Mutating a minibinder against acylphosphatase

The binder covers a patch of acylphosphatase where a loop runs into the start of a helix, with a second loop and a few strand residues at the edges. This surface offers a phenylalanine ring, a positively charged arginine and a row of backbone groups available for hydrogen bonding.

Target sequence: MPTARFIVSGRVQGVFYRASTHGQALALGVAGHARNRPDGSVEVLACGTAEALDALERWLHQGPSAARVETVSREDLPEQDLHGFHTG

Starting sequence of the 90-residue minibinder: MSEKEIYAKEAREDYPSKEERAKALIALFKSKLKNGNLELVRIAADLVVDFGVSEEALESMLEIARKRYRNEKAEKIVREALEEFRRRYQ

Co-folded model of the target and the binder:
């Protein structure tokens, strides 16, 4: 399935960004993970239909209401077959 | 892993002190109440209880639910959490 890595910068840690992303991923049928990075950004690995990845990307620019998203970068990866969405 | 467990995990990881957890959980509560998401409203209140954060945090949530949003269901959720907090920690 289509696979992408997103790096989300801004005020995105300490605002339940990972937990909110998990909820969005479940609603979209997206597998992968959301992880805090040491530089304050959040990494989101997402595997799903192209439409689901595009929808997730749009949501990542907004995030939960407490977040202030500055950038969302996207790197398309080789297709993968991932199961479940994890936070870590 | 349930939605509550996902939020609990992030709270433990990102907010190591009770004071930080209180602020984060009150902010979550207010945001989800504004949006009408009673499941996450309950999760926020229940996590204050589970972490033993403070009665004061729940009283703040109650005031928000009662006065700012006048949401009877959220008010009931918080009153139940207050009773449970008092039972566990008094």
């Amino acid at each position: 399935m289509p696979t992408a890595r997103f790096i989300v910068s801004g005020r995105v840690q300490g605002v339940f960004y990972r937990a909110s992303t998990h909820g969005q991923a479940l609603a979209l049928g997206v597998a992968g993970h959301a992880r805090n990075r040491p530089d304050g950004s959040v990494e989101v690995l997402a595997c799903g239909t192209a439409e689901a990845l595009d929808a997730l990307e749009r949501w990542l620019h907004q995030g939960p209401s407490a977040a202030r998203v500055e950038t969302v970068s996207r790197e398309d990866l080789p297709e993968q077959d991932l199961h479940g969405f994890h936070t870590g | 892993m349930s939605e509550k467990e996902i939020y609990a995990k992030e709270a433990r990881e990102d907010y190591p002190s009770k004071e930080e957890r209180a602020k984060a959980l009150i902010a979550l509560f207010k945001s989800k109440l504004k949006n009408g998401n009673l499941e996450l409203v309950r999760i926020a209140a229940d996590l204050v209880v589970d972490f033993g954060v403070s009665e004061e945090a729940l009283e703040s949530m109650l005031e928000i639910a009662r006065k700012r949003y006048r949401n009877e269901k959220a008010e009931k959720i918080v009153r139940e959490a207050l009773e449970e907090f008092r039972r566990r920690y008094q």

The binder's first helix makes most of the starting contacts. Its Ile6, Tyr7 and Ala11 lie against the target's Phe16, Ala19 and His22, while its Glu10, Glu13 and Asp14 surround target Arg18. The binder's following loop adds Tyr15, and its second helix adds Leu28 and Ser31.

Nothing here is measured: the structures and the effects on binding are a computational model's presumably reasonable guesses. Each step mutates the parent sequence, meaning the best design up to that point.

1. Do K32E and N35R together raise binding? They are predicted to. Both sit in the binder's second helix, and neither position holds a steady contact with the target before or after, so the contacts do not explain the gain. The mutations put opposite charges about one turn apart, which might steady the helix, but neither can be credited separately. Both enter the parent sequence.

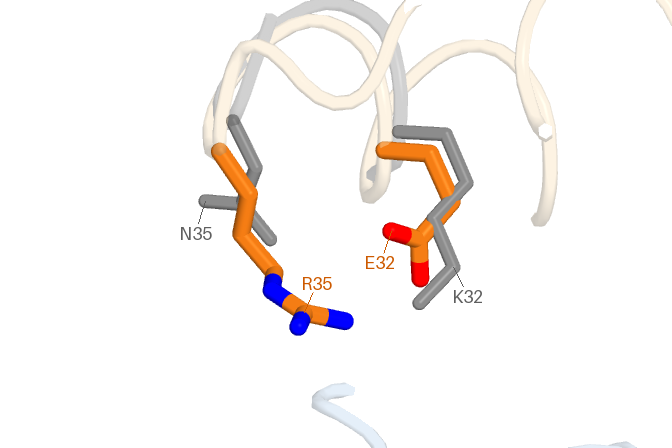
Binder mutations K32E and N35R, with old side chains in gray and new ones in orange; target residues, blue in the close-ups, are too distant to appear here. Here and below, any dashes link polar atoms that lie close in one sampled model; only those that persist from model to model count as bonds in the text.

2. Would the Y7F variant bind less well than the parent sequence? Yes, less well, according to the prediction. In the parent, binder Tyr7 rests against target Phe16 and Ala19 and hydrogen-bonds to target Ser20. Phenylalanine keeps both packing contacts but has no hydroxyl to offer the serine, which is the likely cost. Tyrosine stays.

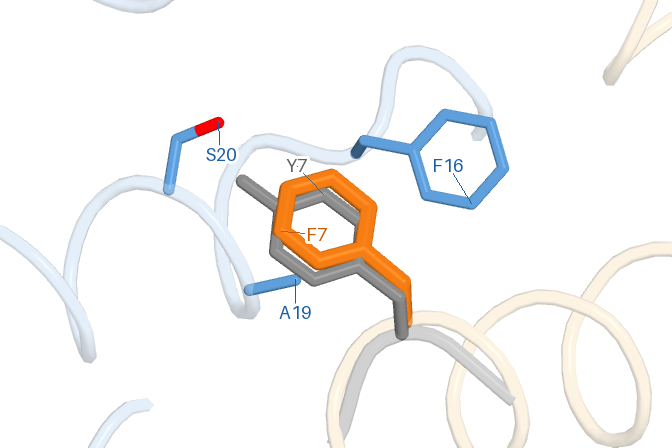
Binder mutation Y7F with target Phe16, Ala19 and Ser20.

3. Is the variant with Y15P and L28F a stronger binder than the parent sequence? No, it is predicted to be far weaker, and it docks differently. Binder Tyr15 ordinarily hydrogen-bonds to the backbone of target Gly14 and lies against Gly14 and Phe16, while binder Leu28 also meets that phenylalanine. In the new arrangement, Pro15 touches target Thr49, and Phe28 lies on target His22, Gly23 and Leu26. Proline may distort the binder's loop, though this step cannot separate the two mutations. Neither is kept.

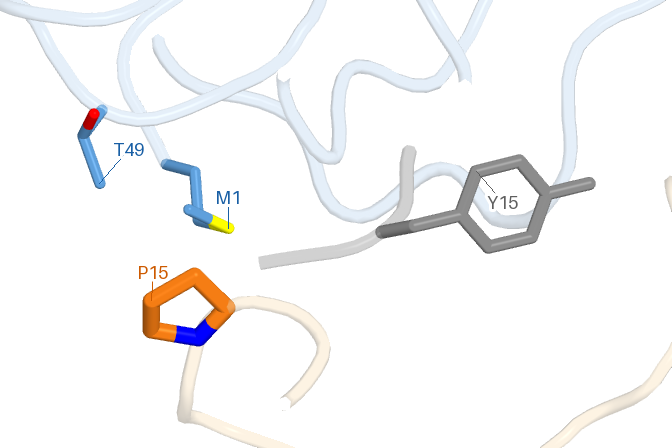
Y15P, with the old binder laid onto the new pose, beside target Met1 and Thr49.

4. Should E13D go into an affinity-maturation round? No; it is expected to undermine binding severely. Glu13, in the binder's first helix, forms a salt bridge with target Arg18. Aspartate has the same charge but is one methylene shorter, and it only grazes the arginine. A negative charge at this position apparently needs enough reach to pair with its partner. The parent keeps glutamate.

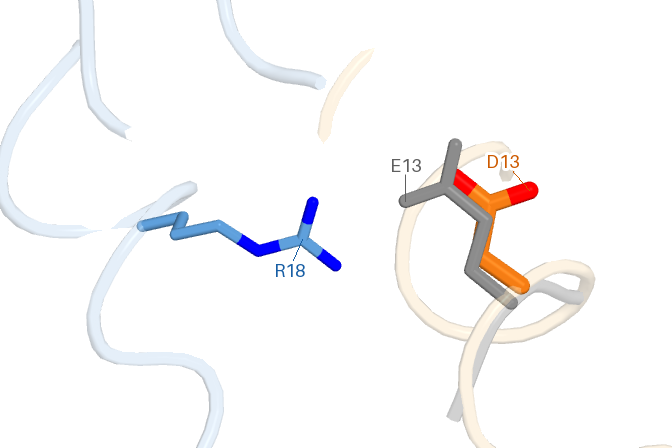
Binder mutation E13D beside target Arg18.

5. Does S31P impair binding to the target? No, it improves predicted binding. Ser31, in the binder's second helix, hydrogen-bonds to Ser65 in a target loop, and proline replaces that bond with packing against the same residue. Proline usually disrupts a helix because it lacks a backbone NH, and the exchange of contacts does not make clear why it is favored here. Pro31 joins the parent sequence.

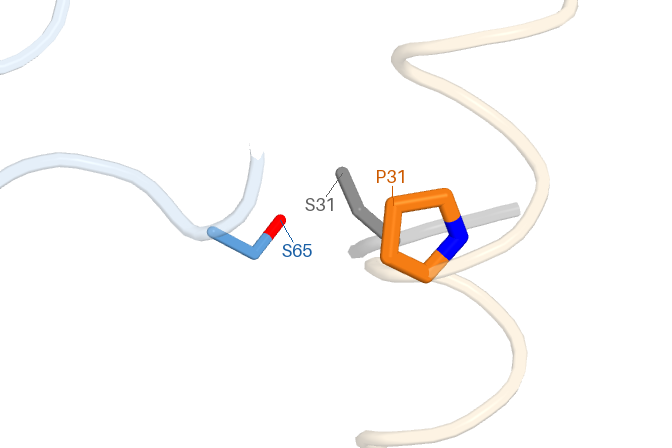
Binder mutation S31P beside target Ser65.

6. Is Y15F a good idea or a bad idea for binding? A good one, in that computed affinity rises. In the binder's loop, Tyr15 lies against target Gly14 and hydrogen-bonds to its backbone. Phenylalanine retains the packing and gives up the bond. A hydroxyl at an interface must repay the cost of leaving water, and perhaps this one does not, but no new contact accounts for the gain. Phe15 is carried forward.

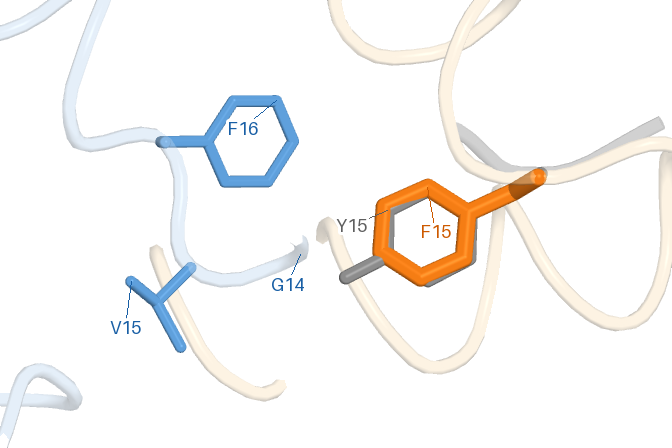
Binder mutation Y15F with target Gly14, Val15 and Phe16.

7. Do Y7F and P31G together raise binding? They don't; predicted binding is flat. Binder Phe7 still meets target Phe16 and Ala19 but loses the bond to Ser20, and binder Gly31 hardly reaches target Ser65. Nearby, binder Glu32 gains a hydrogen bond to the backbone of target Ser65, while binder Arg35 bonds to the backbone of target Gly63 and rests on Pro64. These additions may offset the missing hydroxyl. The parent sequence is unchanged.

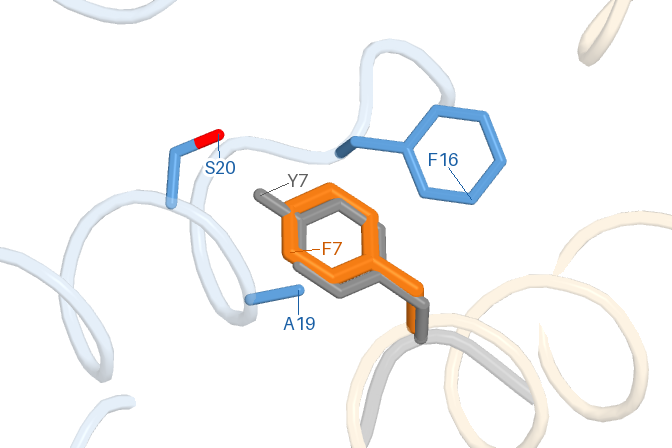
Y7F, one of this step's two mutations, with target Phe16, Ala19 and Ser20.

8. Would the D14Q variant bind less well than the parent sequence? Yes, its modelled binding is weaker. Asp14, at the end of the binder's first helix, engages three target residues: it sits against Gly14 and bonds to its backbone, forms a salt bridge with Arg18, and hydrogen-bonds to Asn36. Glutamine, longer and neutral, only brushes them, and binder Glu10 also loses its bond to the backbone of target Arg18. The site seems to suit a compact carboxylate, and aspartate remains.

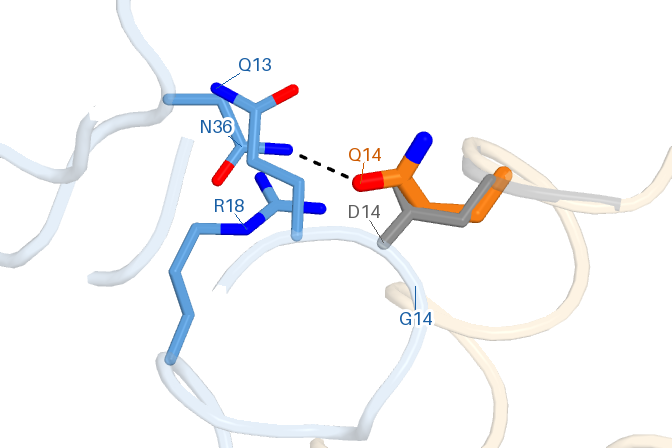
Binder mutation D14Q among target Gln13, Gly14, Arg18 and Asn36.

9. Is the variant with I6E and E10W a stronger binder than the parent sequence? No, it is predicted to be much weaker, and it cannot be placed reliably on the target. In the parent, binder Ile6 lies against target Ala19 and His22. Binder Glu10 hydrogen-bonds to the target backbone from Phe16 through Ala19, nestles against Phe16 and Arg18, and pairs with the arginine's charge. The first turn of a helix exposes NH groups that suit a carboxylate, and tryptophan cannot accept their bonds. That is a plausible cause, but I6E also puts a charge into a packing contact, so the blame cannot be assigned. Both are dropped.

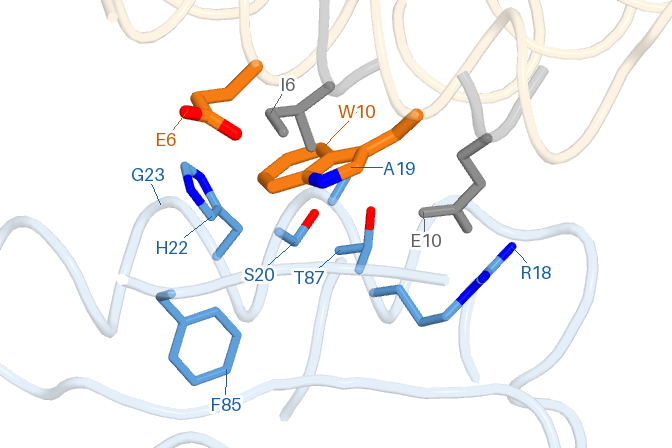
Binder mutations I6E and E10W, with target residues including Arg18, Ala19, His22 and Thr87.

10. Should I6V go into an affinity-maturation round? It is optional; predicted binding seems unaffected. Valine at binder position 6 touches target Ala19 and His22, just as isoleucine does. Both side chains are branched and nonpolar, and isoleucine's extra carbon appears to add little. The parent retains Ile6.

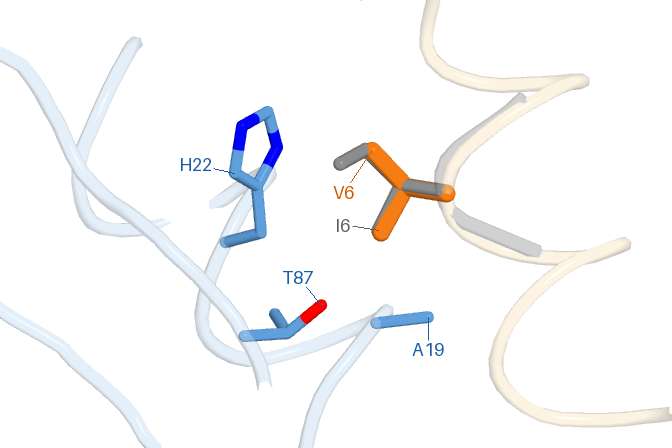
Binder mutation I6V with target Ala19, His22 and Thr87.

11. Does Y7V impair binding to the target? Yes, modelled binding is greatly impaired. Valine at binder position 7 still touches target Phe16, but loses both the packing against Ala19 and the hydrogen bond to Ser20. The drop is larger than for Y7F in step 2, suggesting that the ring matters in its own right, probably by spanning the distance to the target helix. The mutation is discarded.

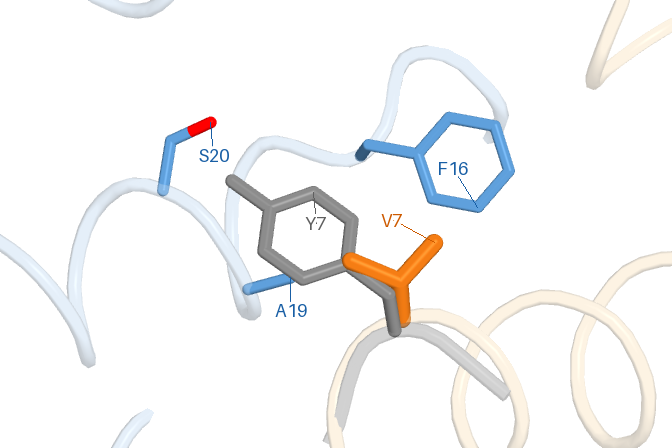
Binder mutation Y7V with target Phe16, Ala19 and Ser20.

12. Is P31G alone a good idea or a bad idea for binding? Neither, really; computed binding holds steady. Glycine gives up most of proline's contact with target Ser65, while binder Arg35 gains a bond to the backbone of target Gly63 and packing against Pro64 and Ser65. As in step 7, the binder's second helix seems to find another way to meet this loop. Pro31 stays in the parent.

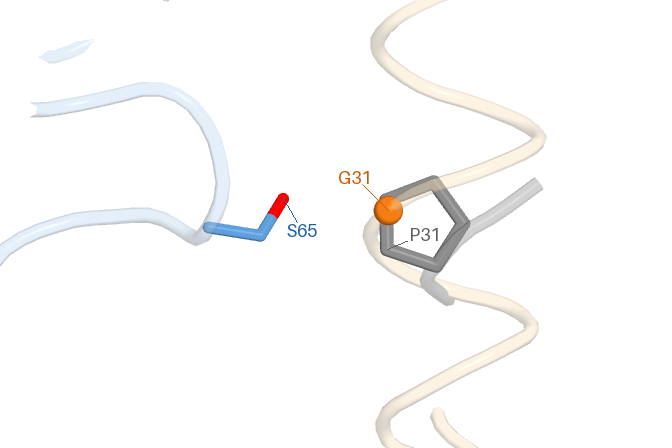
Binder mutation P31G beside target Ser65.

13. Does E13V raise binding? It doesn't; it lowers predicted binding sharply. Valine cannot form the salt bridge and scarcely contacts target Arg18. Two other hydrogen bonds also disappear, from binder Glu3 to target His22 and from binder Glu10 to the backbone of target Arg18. Together with step 4, this suggests that position 13 needs both charge and length, and may help seat the whole first helix. Glu13 is retained.

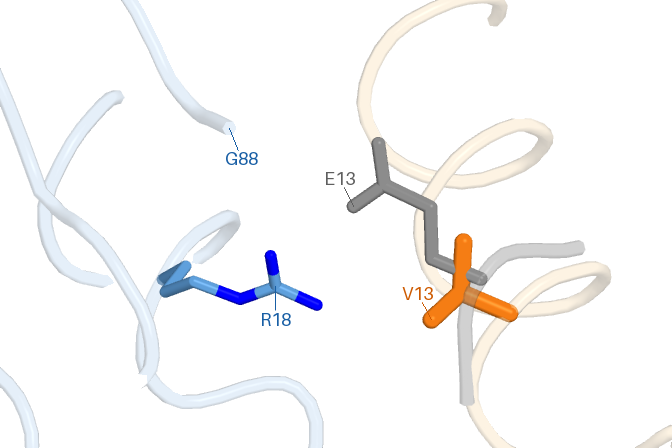
Binder mutation E13V with target Arg18 and Gly88.

14. Would the F15S variant bind less well than the parent sequence? No, it is expected to bind about as well. Binder Phe15 rests on target Gly14, whereas serine makes no lasting contact with the target. The ring's packing therefore seems dispensable, and the gain in step 6 may owe more to removing tyrosine than to anything phenylalanine supplies. The parent keeps Phe15.

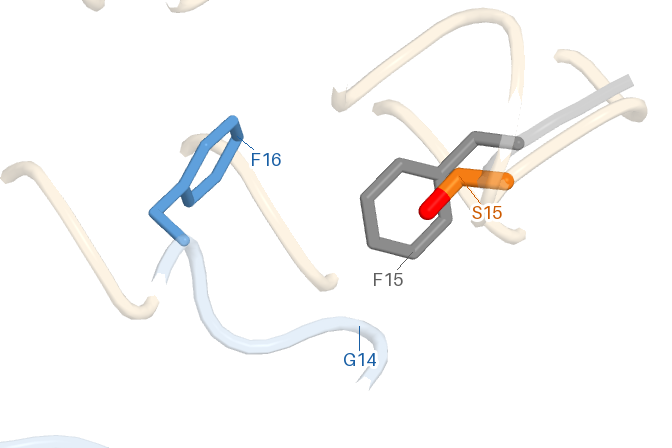
Binder mutation F15S with target Gly14 and Phe16.

15. Is the Y7I variant a stronger binder than the parent sequence? No, it is computed to be far weaker. Like valine, isoleucine reaches target Phe16 but loses Ala19 and Ser20, and here binder Glu10 also loses its bond to the backbone of target Arg18. Nonpolar bulk on a branched side chain appears to be a poor substitute for tyrosine's long, flat ring and polar tip. Tyr7 remains in the parent.

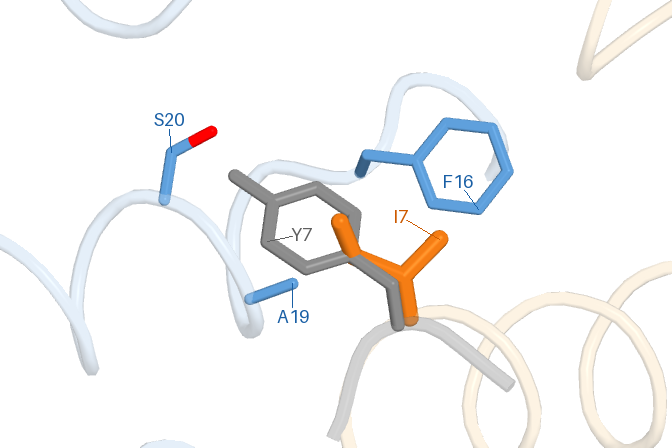
Binder mutation Y7I with target Phe16, Ala19 and Ser20.

16. Should Y7F and L28E go into an affinity-maturation round together? No; the pair is predicted to undermine binding. Binder Phe7 keeps its packing but lacks the bond to target Ser20. At binder position 28, leucine's contact with target Phe16 gives way to hydrogen bonds from glutamate to the backbone of target Ser65 and Ala66. Since Y7F alone is also unfavorable in step 2, the effect of this trade is unclear. Neither mutation is adopted.

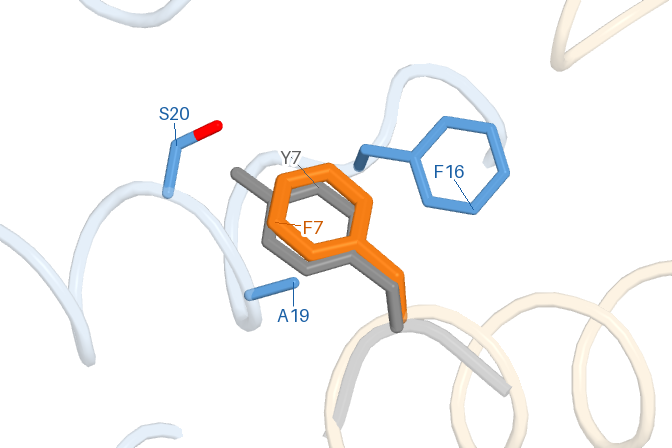
Y7F, the first mutation of this pair, with target Phe16, Ala19 and Ser20.

17. Does L25R impair binding to the target? Yes, predicted binding is badly impaired. Leu25, in the binder's second helix, only skims target Phe16, and arginine makes no steady target contact, so the contacts do not explain so large a loss. The leucine may help pack the binder's own helices, where a long, charged side chain could disturb the fold. Leucine stays.

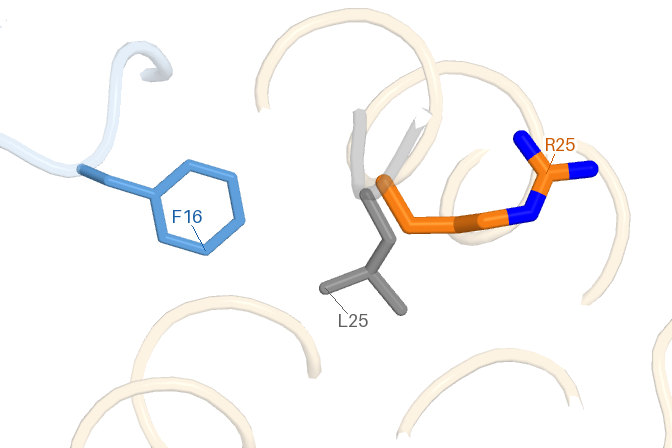
Binder mutation L25R near target Phe16.

18. Is L28F alone a good idea or a bad idea for binding? Neither; modelled affinity is about the same. Phenylalanine lies against target Phe16 as leucine does, although binder Asp14 loses its packing against target Gly14. There appears to be room for a larger nonpolar residue. This points toward Y15P, or the combination, as the trouble in step 3, though the parent has changed since then. Leu28 is kept.

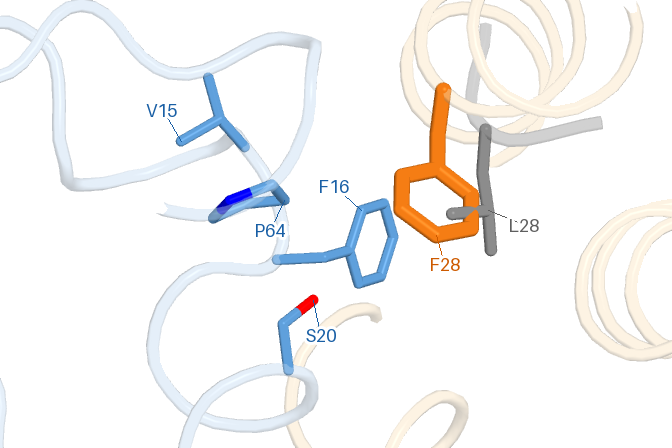
Binder mutation L28F with target Val15, Phe16, Ser20 and Pro64.

19. Do Y7F and N37D together raise binding? They don't; they lower it in the prediction. Position 37 lies in a binder loop and has no steady target contact as either asparagine or aspartate. Binder Phe7 again meets target Phe16 and Ala19 without bonding to Ser20. The result matches step 2, so the missing hydroxyl could explain it, although a contribution from N37D cannot be excluded. The parent sequence stands.

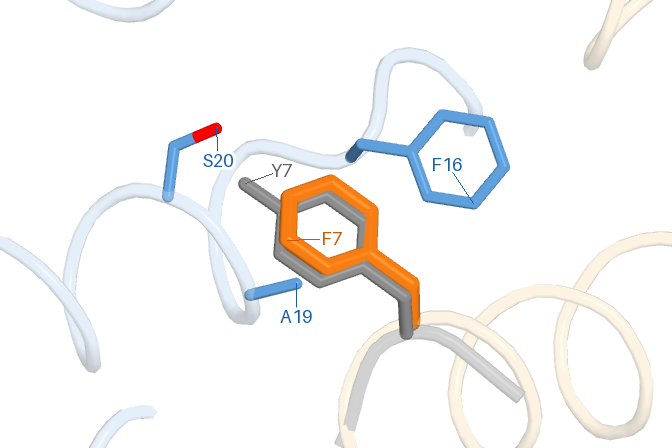
Binder mutation Y7F from this pair, beside target Phe16, Ala19 and Ser20.

The best design overall is the one from step 6, carrying Y15F, S31P, K32E and N35R. It is predicted to bind far better than the starting design, and its interface is modelled with confidence.

Final sequence: MSEKEIYAKEAREDFPSKEERAKALIALFKPELKRGNLELVRIAADLVVDFGVSEEALESMLEIARKRYRNEKAEKIVREALEEFRRRYQ

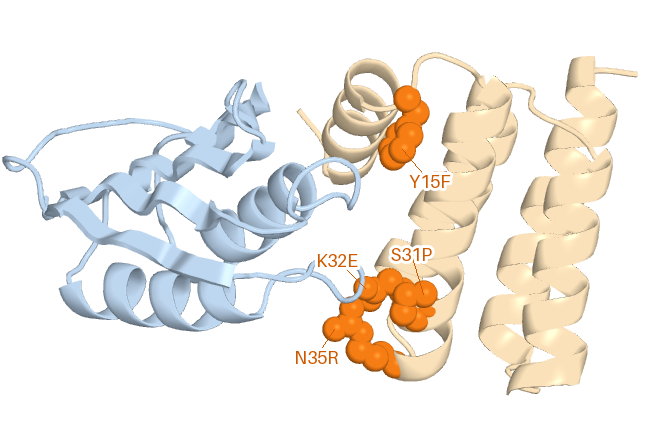
The whole final complex, with the target in pale blue, the binder in pale orange and the side chains that differ from the start as orange spheres.

For this target, the predictions favor an acidic cluster on the binder's first helix, facing target Arg18. Binder Glu10 caps the start of the target helix, though it is never mutated alone. Binder position 13 does best with glutamate's charge and reach, and position 14 with an aspartate that links target Gly14, Arg18 and Asn36. Beside the cluster, the predictions favor tyrosine at binder position 7, with its ring on target Phe16 and Ala19 and its hydroxyl at Ser20.

Other binder positions allow more choice. Position 6 accepts isoleucine or valine, and position 28 leucine or phenylalanine. Phenylalanine is preferred to tyrosine at 15, with serine doing about as well as phenylalanine. Near target Ser65, the predictions favor proline or glycine at binder position 31, along with the Glu32 and Arg35 pair. They argue against shortening or neutralizing binder Glu13, replacing Asp14 with glutamine, removing the hydroxyl or especially the ring of Tyr7, putting arginine at 25, and combining Y15P with L28F or I6E with E10W.